Designing a minibinder against a bacterial DUF488 domain-containing protein

This site on a bacterial DUF488 domain-containing protein mixes acidic and basic side chains with exposed backbone and small nonpolar patches. Water already suits the polar groups, so a binder must cover the nonpolar surface without leaving buried charges or hydrogen-bonding groups unpartnered.

Target sequence: MIEVCIKRVYDGVSENDGMRILVDKLWPRGLKKENVPCDLWAKAVTPTPDLRKMFHEDPENNWTSFAAAYREELKASADLKALAQQIKAENPQRVTLLYAFKNKIRNHAVVLQEELQKLLQDA

Starting binder, 88 residues: MSRRERRRRIEEELKREVRRVVREYYREHGEAEFPFPLRLLRKAVARLRRRGIDASGFSYQEKWKVFIRAADEEAEAYRRRHGGRARR

Predicted structure:
């Protein structure tokens, strides 16, 4: 069974991270590509611009509505299903989703982790 | 051989192996970009190990830097041989 983990992109690199997938729309500030081992940059599964803007206007107060809306985007996402199929074909033991946002508990990668894990468990 | 000379030699061998692995990928797929570059890096390191060349003195990030630079050089060489097209 493929395990889906998340890790802040600034928190170091381990060979135990398995398949490393960047799930931010923009490249992480202050990092060169030569310093970020990465298999995929999965921009298509990131939140829509309007949803991202709404969340960043007030992350603490907008988290619950953001998470619900982003989850609905992901349930309808052909790109997420395609990503899940790519991952299954590679069949790693672990996938680590990389994100830059400073709050490790309330960020879009938490929602993405949950939805992707469901798709990988439906094998 | 000094420690610095040994390390330089190992880095050169890793660079050559990465170039070989990347060239093989291009022959099979005809694309300049890799969907899974960390898989190609691991393949290169495993081949070095089978040849008795120990790259364990390099961190994962140091190996990745070698991979990126070698892969960029091979991508440029591939484009030059095939008219510079990276994609349709």

All structures and outcomes here are computed predictions, untested by experiment. Each step applies its swaps to the parent sequence, meaning the best design so far.

Step 1 is F34T+Y60R. Binder loop residue F34 grazes target D39, while Y60 in helix 3 rests against target V13, S14, E15 and P37. Would these swaps likely compromise the binder's hold on the target?

Result: Yes, the predicted hold weakens, and the parent sequence stays. R60 hydrogen-bonds to the backbone of target G18 but sits near the positive target R20, and binder L38 loses its backbone hydrogen bond to target D39. Repulsion and lost aromatic packing may be responsible, though F34T could contribute.

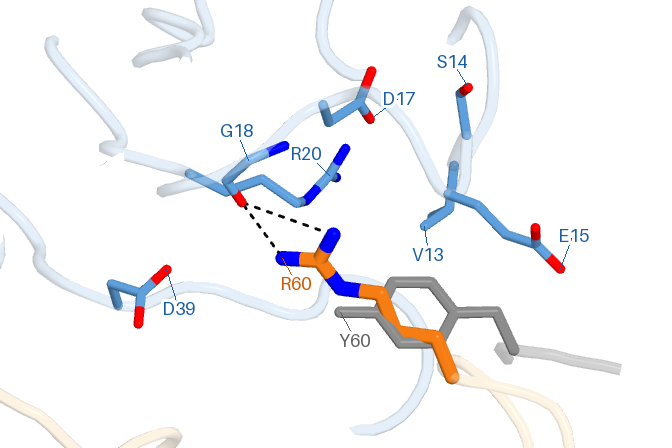
Y60R near target V13, E15, G18 and R20, with the old side chain gray, the new one orange and target residues blue. Throughout, dashed lines are the polar contacts of just the one model drawn; some don't hold up in repeat predictions, and the text doesn't count them.

Step 2 is F34E+R39H. Binder F34 lies at the edge of target D39, and R39 in helix 2 forms a salt bridge with target E90. Up, down or flat: where does predicted binding go?

Result: Down in the prediction, so neither swap is kept. The variant cannot be placed reliably on the target. Histidine is mostly uncharged and probably replaces the salt bridge poorly, while the new glutamate may repel target D39.

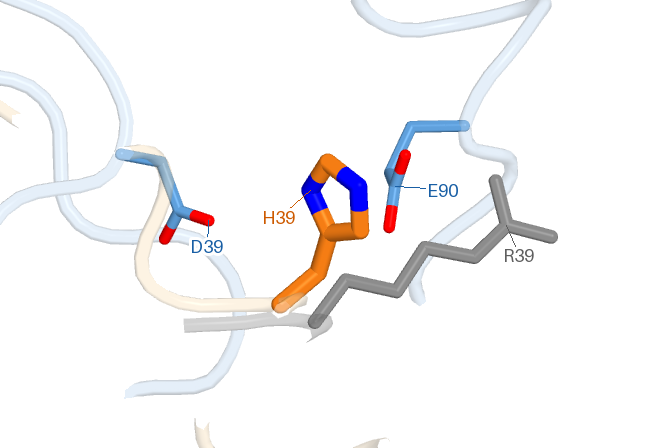
R39H with target D39 and E90.

Step 3 is R42K+Q61L. Binder R42 in helix 2 only brushes target G18. Q61 in helix 3 touches target V13 and hydrogen-bonds to the backbone of target N35. A colleague expects poorer binding than with the parent sequence; does the prediction agree?

Result: No, predicted binding is stronger, and both swaps carry forward. L61 lies against target N35 and P37, while K42 makes no lasting contact. Target K33 gains packing from binder I68 and a salt bridge from binder D72, although binder W64 loses its hydrogen bond to the backbone of target V36. Leucine plausibly suits the nonpolar proline ring, but its effect is not isolated.

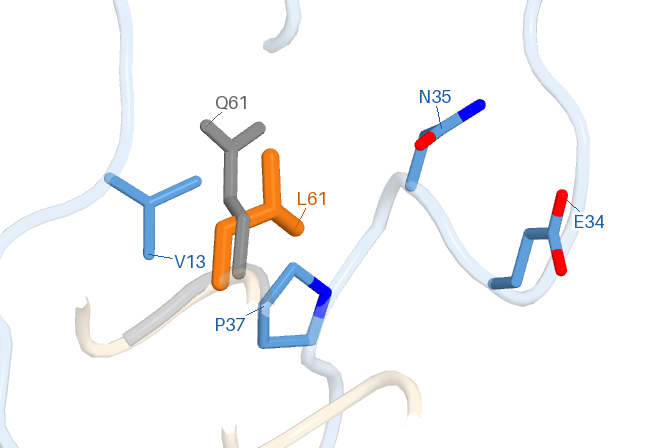
Q61L with target V13, N35 and P37.

Step 4 is F34D+L38Y. Binder F34 now has no stable partner. L38 in helix 2 nestles among target R20, P37, C38 and D39, its backbone hydrogen-bonded to that aspartate. Is the pair predicted to help, hurt or be neutral?

Result: It hurts predicted binding and is dropped. Y38 lies instead against target M19, D39 and E90, the very contacts that binder F36 loses. The larger ring may fit the leucine's niche poorly and displace its neighbor.

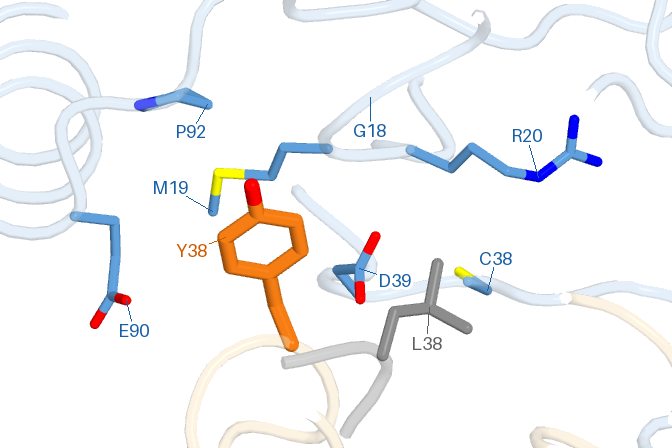
L38Y with target M19, R20, D39 and E90.

Step 5 is F36N+W64R. Binder loop residue F36 covers target M19, D39, L40, Q86 and E90 and shares a backbone hydrogen bond with D39. W64 in helix 3 lies over target E34, V36 and P37 and hydrogen-bonds to the target backbone at K33 and E34. Is this variant a stronger binder in the prediction?

Result: No, it is predicted to be far weaker and is discarded. No dependable bound arrangement emerges. Trading both aromatic rings for polar groups probably removes much of the nonpolar contact, though their shares cannot be separated.

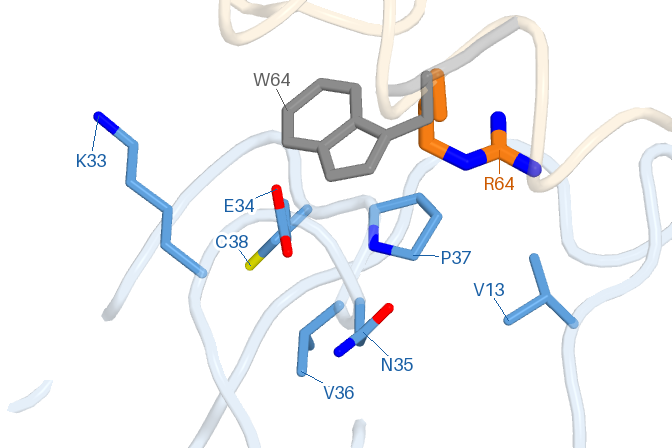
W64R, laid onto the earlier design's pose, with target K33, E34, V36 and P37.

Step 6 is L38R+K65N. Binder L38 occupies its niche beside target R20, and K65 in helix 3 leans on target E34. What do the swaps do to computed affinity?

Result: They lower computed affinity sharply, so the parent sequence stands. The binder's position is uncertain. Arginine may be repelled by target R20, and K65N removes a positive charge from beside an acidic residue.

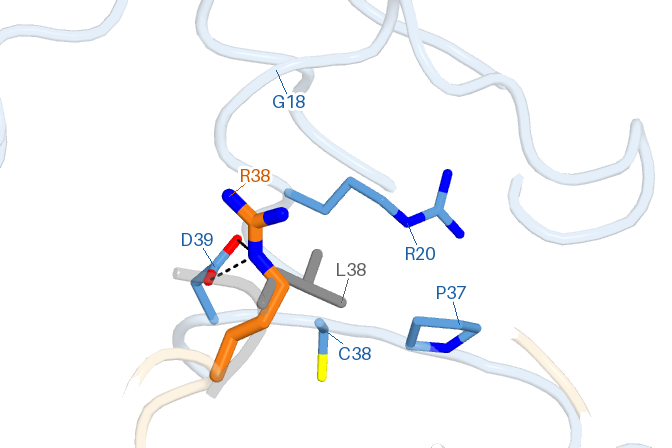
L38R with target R20, P37, C38 and D39.

Step 7 is F36L+L38W. Binder F36 spans the patch around target M19 and L40, while L38 fills the adjoining space by target R20 and P37. Would this pair likely loosen the binder's hold?

Result: Yes, the modelled hold is much looser, and the pair is rejected. L36 reaches only target L40. W38 keeps the backbone hydrogen bond to target D39 but shifts toward target E90 and P92. Both positions remain hydrophobic, which suggests that size and shape matter as well.

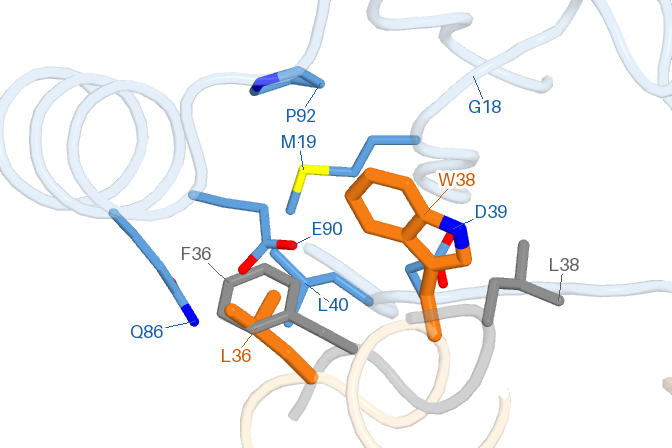
F36L+L38W with target M19, D39, L40, E90 and P92.

Step 8 is L38E+K63N. Binder L38 sits against target C38 and D39, and K63 in helix 3 makes a salt bridge with target E15. Does predicted binding go up, go down or stay flat?

Result: Predicted binding goes far down, and the parent sequence is unchanged. There is no trustworthy pose to inspect. A carboxylate beside target D39 and the removal of a salt bridge are both plausible costs.

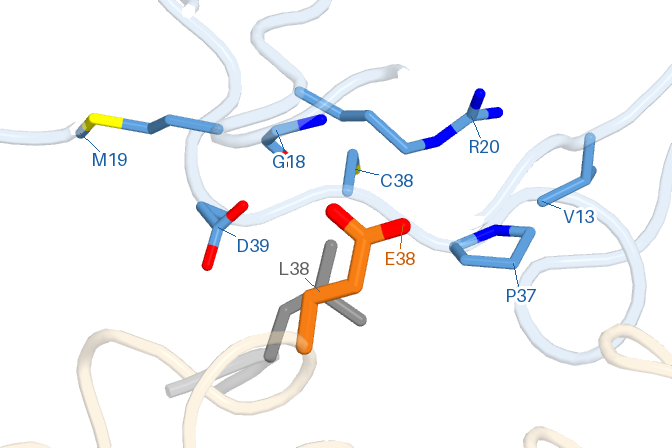
L38E with target M19, R20, C38 and D39.

Step 9 is I68Q+R88F. Binder I68 in helix 3 touches target K33, while R88, at the binder's end, has no consistent contact. How would you rate the predicted effect: helpful, harmful or neutral?

Result: Neutral, with about the same predicted binding, so the parent sequence is retained. Q68 touches target E34, and the salt bridge from binder D72 to target K33 disappears. This edge of the interface seems tolerant of change.

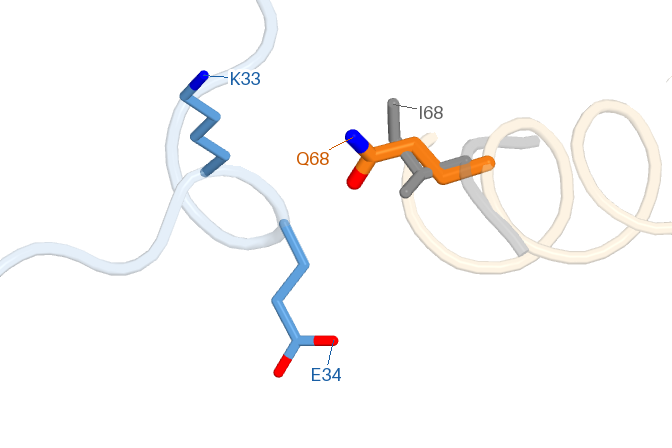
I68Q with target K33 and E34.

Step 10 is L38E+R88F. Binder L38 contacts target R20, P37, C38 and D39, whereas R88 has no regular partner. Is the variant expected to bind more strongly?

Result: No, it is expected to bind far more weakly and is set aside. No convincing complex is predicted. Since R88F is tolerated in step 9 and L38E also appears in step 8, the glutamate is the likely cause, perhaps because it forces a charge into a niche suited to leucine.

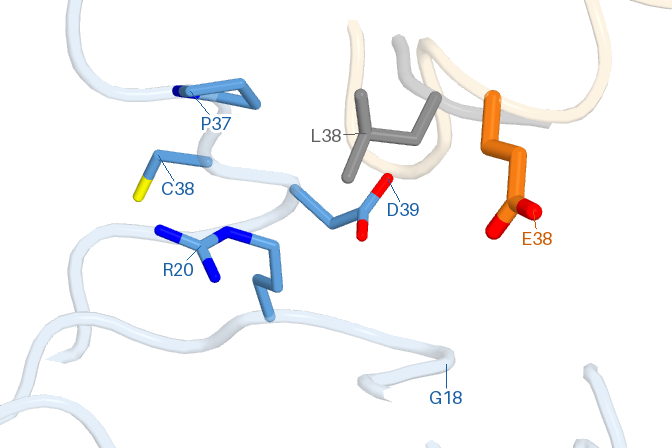
L38E with target G18, R20, P37 and D39.

Step 11 is P37N+L61H. The binder's P37, at the start of helix 2, rests on target D39, and binder L61 meets target N35 and P37. What happens to predicted affinity?

Result: Predicted affinity falls steeply, and neither swap survives. The binding geometry is unresolved. Proline may brace the backbone between binder F36 and L38, and histidine may suit the target's proline less well than leucine does.

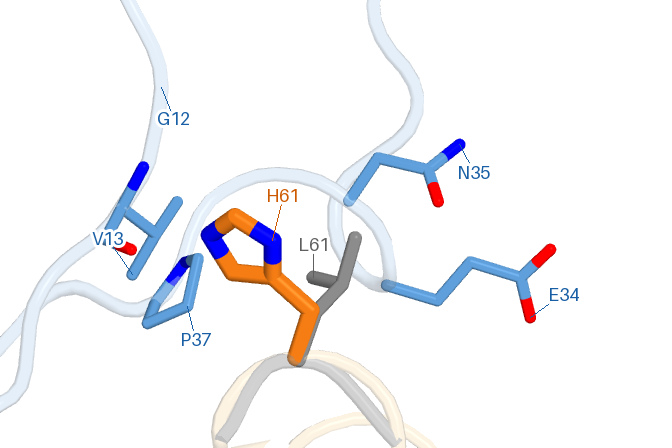
L61H, laid onto the earlier design's pose, with target V13, N35 and P37.

Step 12 is R39K+K42R. Binder R39 pairs with the charge of target E90, and K42 has no settled contact. Are these swaps likely to compromise the hold on the target?

Result: Unlikely; the predicted hold tightens, and this variant becomes the parent sequence. K39 keeps the salt bridge, the restored R42 finds no steady partner, and binder D72 loses its bridge to target K33. These contacts do not explain the gain.

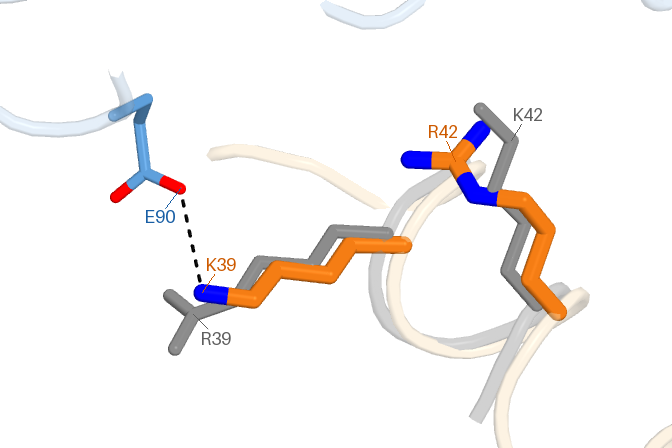
R39K+K42R with target E90.

Step 13 is W64N+I68S. Binder W64 covers target E34, V36 and P37 and hydrogen-bonds to the backbone of target K33, while I68 touches target K33 and E34. Would the binder's grip likely suffer?

Result: Yes, the predicted grip is far weaker, and the swaps are dropped. N64 hydrogen-bonds to the backbone of target E34 and touches target P37, while S68 touches only target E34. The smaller side chains probably cover too little surface. The tolerance of I68Q in step 9 points toward the lost tryptophan without proving it.

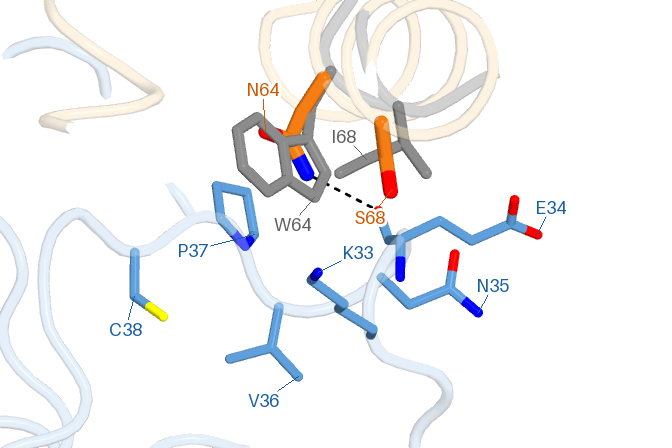
W64N+I68S with target K33, E34, V36 and P37.

Step 14 is P35I+R50E. Binder loop residue P35 skims target D39, L40 and Q86, and R50 in helix 2 makes no sustained contact. Up, down or flat: how does computed binding respond?

Result: Computed binding goes up, and both swaps join the parent sequence. Neither new residue engages the target steadily, so contacts offer no explanation. Altered loop flexibility or charge balance within the binder is possible.

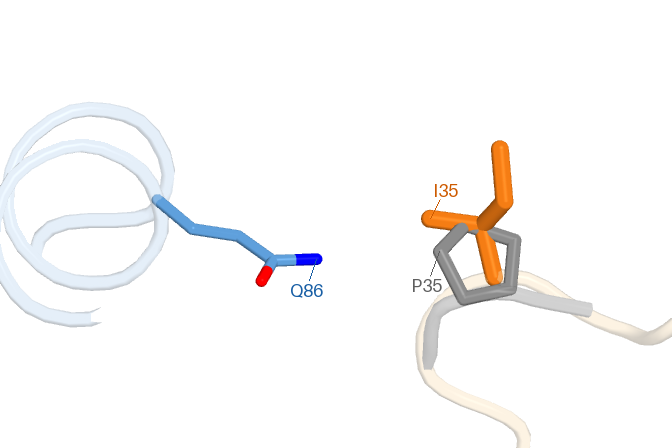
P35I with target Q86.

Step 15 is P37N+L38A. Binder P37 and L38 both touch target D39, and L38 also reaches target R20, P37 and C38. Is it true, as a colleague thinks, that predicted binding is poorer than for the parent sequence?

Result: Yes, predicted binding is poorer, so the variant is not kept. N37 makes only glancing contact, and A38 touches target D39 while pairing its backbone with that of target C38. Binder F36 leaves its patch for target W27, K33 and C38. Losing proline's rigidity and leucine's bulk may let this segment slip.

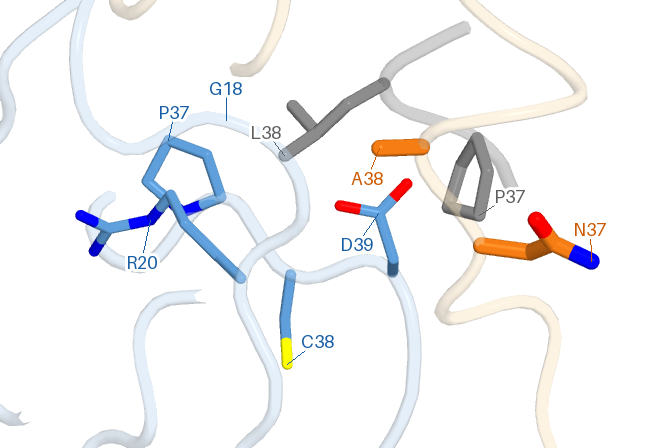
P37N+L38A with target R20, P37, C38 and D39.

Step 16 is K39R+K63M. Binder K39 and K63 form salt bridges with target E90 and E15, respectively. In the prediction, does the pair help, hurt or make no difference?

Result: It hurts predicted binding greatly, and the parent sequence stays. R39 still bridges to target E90 and also lies against it, but M63 has no lasting contact. The lost bridge to target E15 is the likelier cause, although K39R also reverses part of step 12.

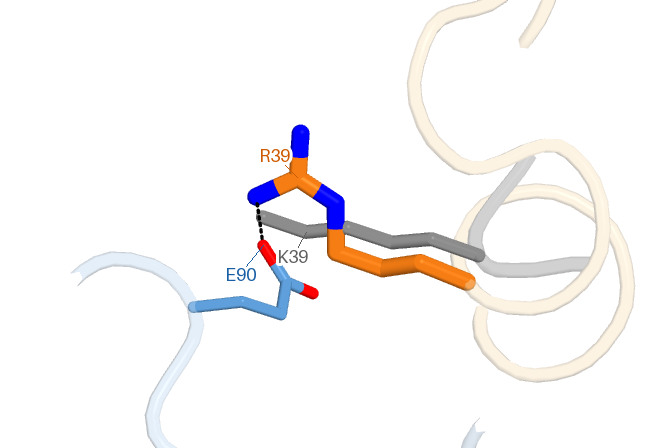
K39R with target E90.

Step 17 is R42P+K65S. Binder R42 lightly touches target G18, and K65 lies along target E34. Is this a stronger binder as modelled?

Result: No, it is modelled as far weaker and is rejected. The prediction settles on no reliable placement. Proline may distort helix 2, and serine lacks lysine's reach and charge, so either swap could matter.

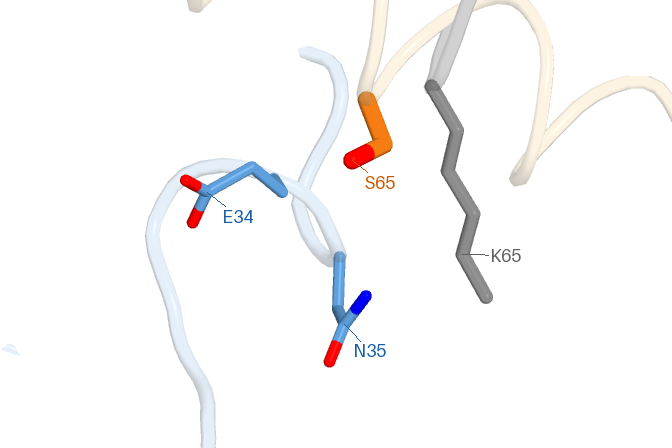
K65S with target E34 and N35.

Step 18 is F36Y+P37D. Binder F36 covers target M19, D39, L40, Q86 and E90, and binder P37 rests on target D39. What do these swaps do to predicted affinity?

Result: They lower predicted affinity greatly and are not kept. Y36 instead touches and hydrogen-bonds to target K33, while D37 sits near the like charge of target D39. Binder R42 gains a salt bridge to that aspartate, but binder L38 switches its backbone hydrogen bond to target C38, and binder K63 loses target E15. Repulsion, a poorly accommodated hydroxyl or both may drive the rearrangement.

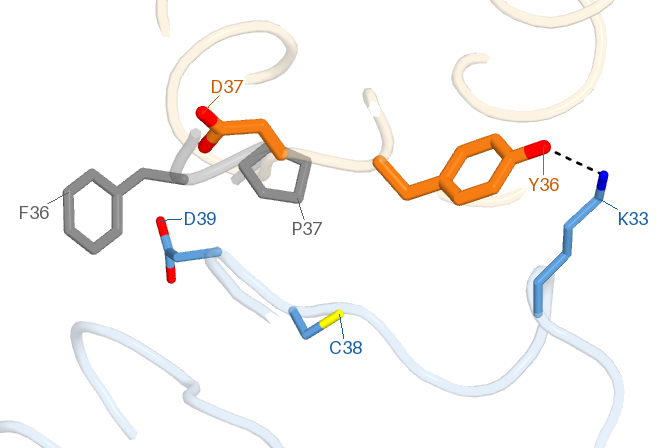
F36Y+P37D, with the old binder laid onto the new pose, near target K33, C38 and D39.

The best design is the one from step 14, which carries P35I+R39K+R50E+Q61L relative to the start. It is predicted to bind far better than the starting binder, and its interface is modelled with confidence.

Final sequence: MSRRERRRRIEEELKREVRRVVREYYREHGEAEFIFPLKLLRKAVARLRERGIDASGFSYLEKWKVFIRAADEEAEAYRRRHGGRARR

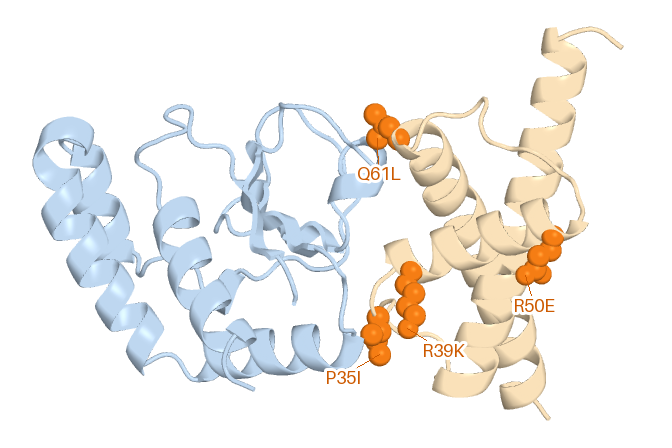
The whole final complex, with the target pale blue, the binder pale orange and side chains that differ from the start as orange spheres.

The predictions favor a binder with closely fitted hydrophobic groups in two regions. In the first, binder F36 covers the patch at target M19 and L40, binder P37 starts helix 2, and L38 fits beside target R20 while its backbone hydrogen-bonds to target D39. In the second, on helix 3, aromatic Y60 covers target V13 to E15, and nonpolar L61 and bulky W64 meet target P37, with the tryptophan also bonding to the target backbone. Around these, lysines at binder positions 39, 63 and 65 suit target E90, E15 and E34, respectively.

The predictions disfavor charged, aromatic or very small residues at binder position 38, replacements for F36, P37 or W64, like charges beside target R20 or D39, loss of K63 or K65, and proline within helix 2. Binder positions 68 and 88 appear more forgiving. Because the swaps come in pairs, each single-position preference remains an inference.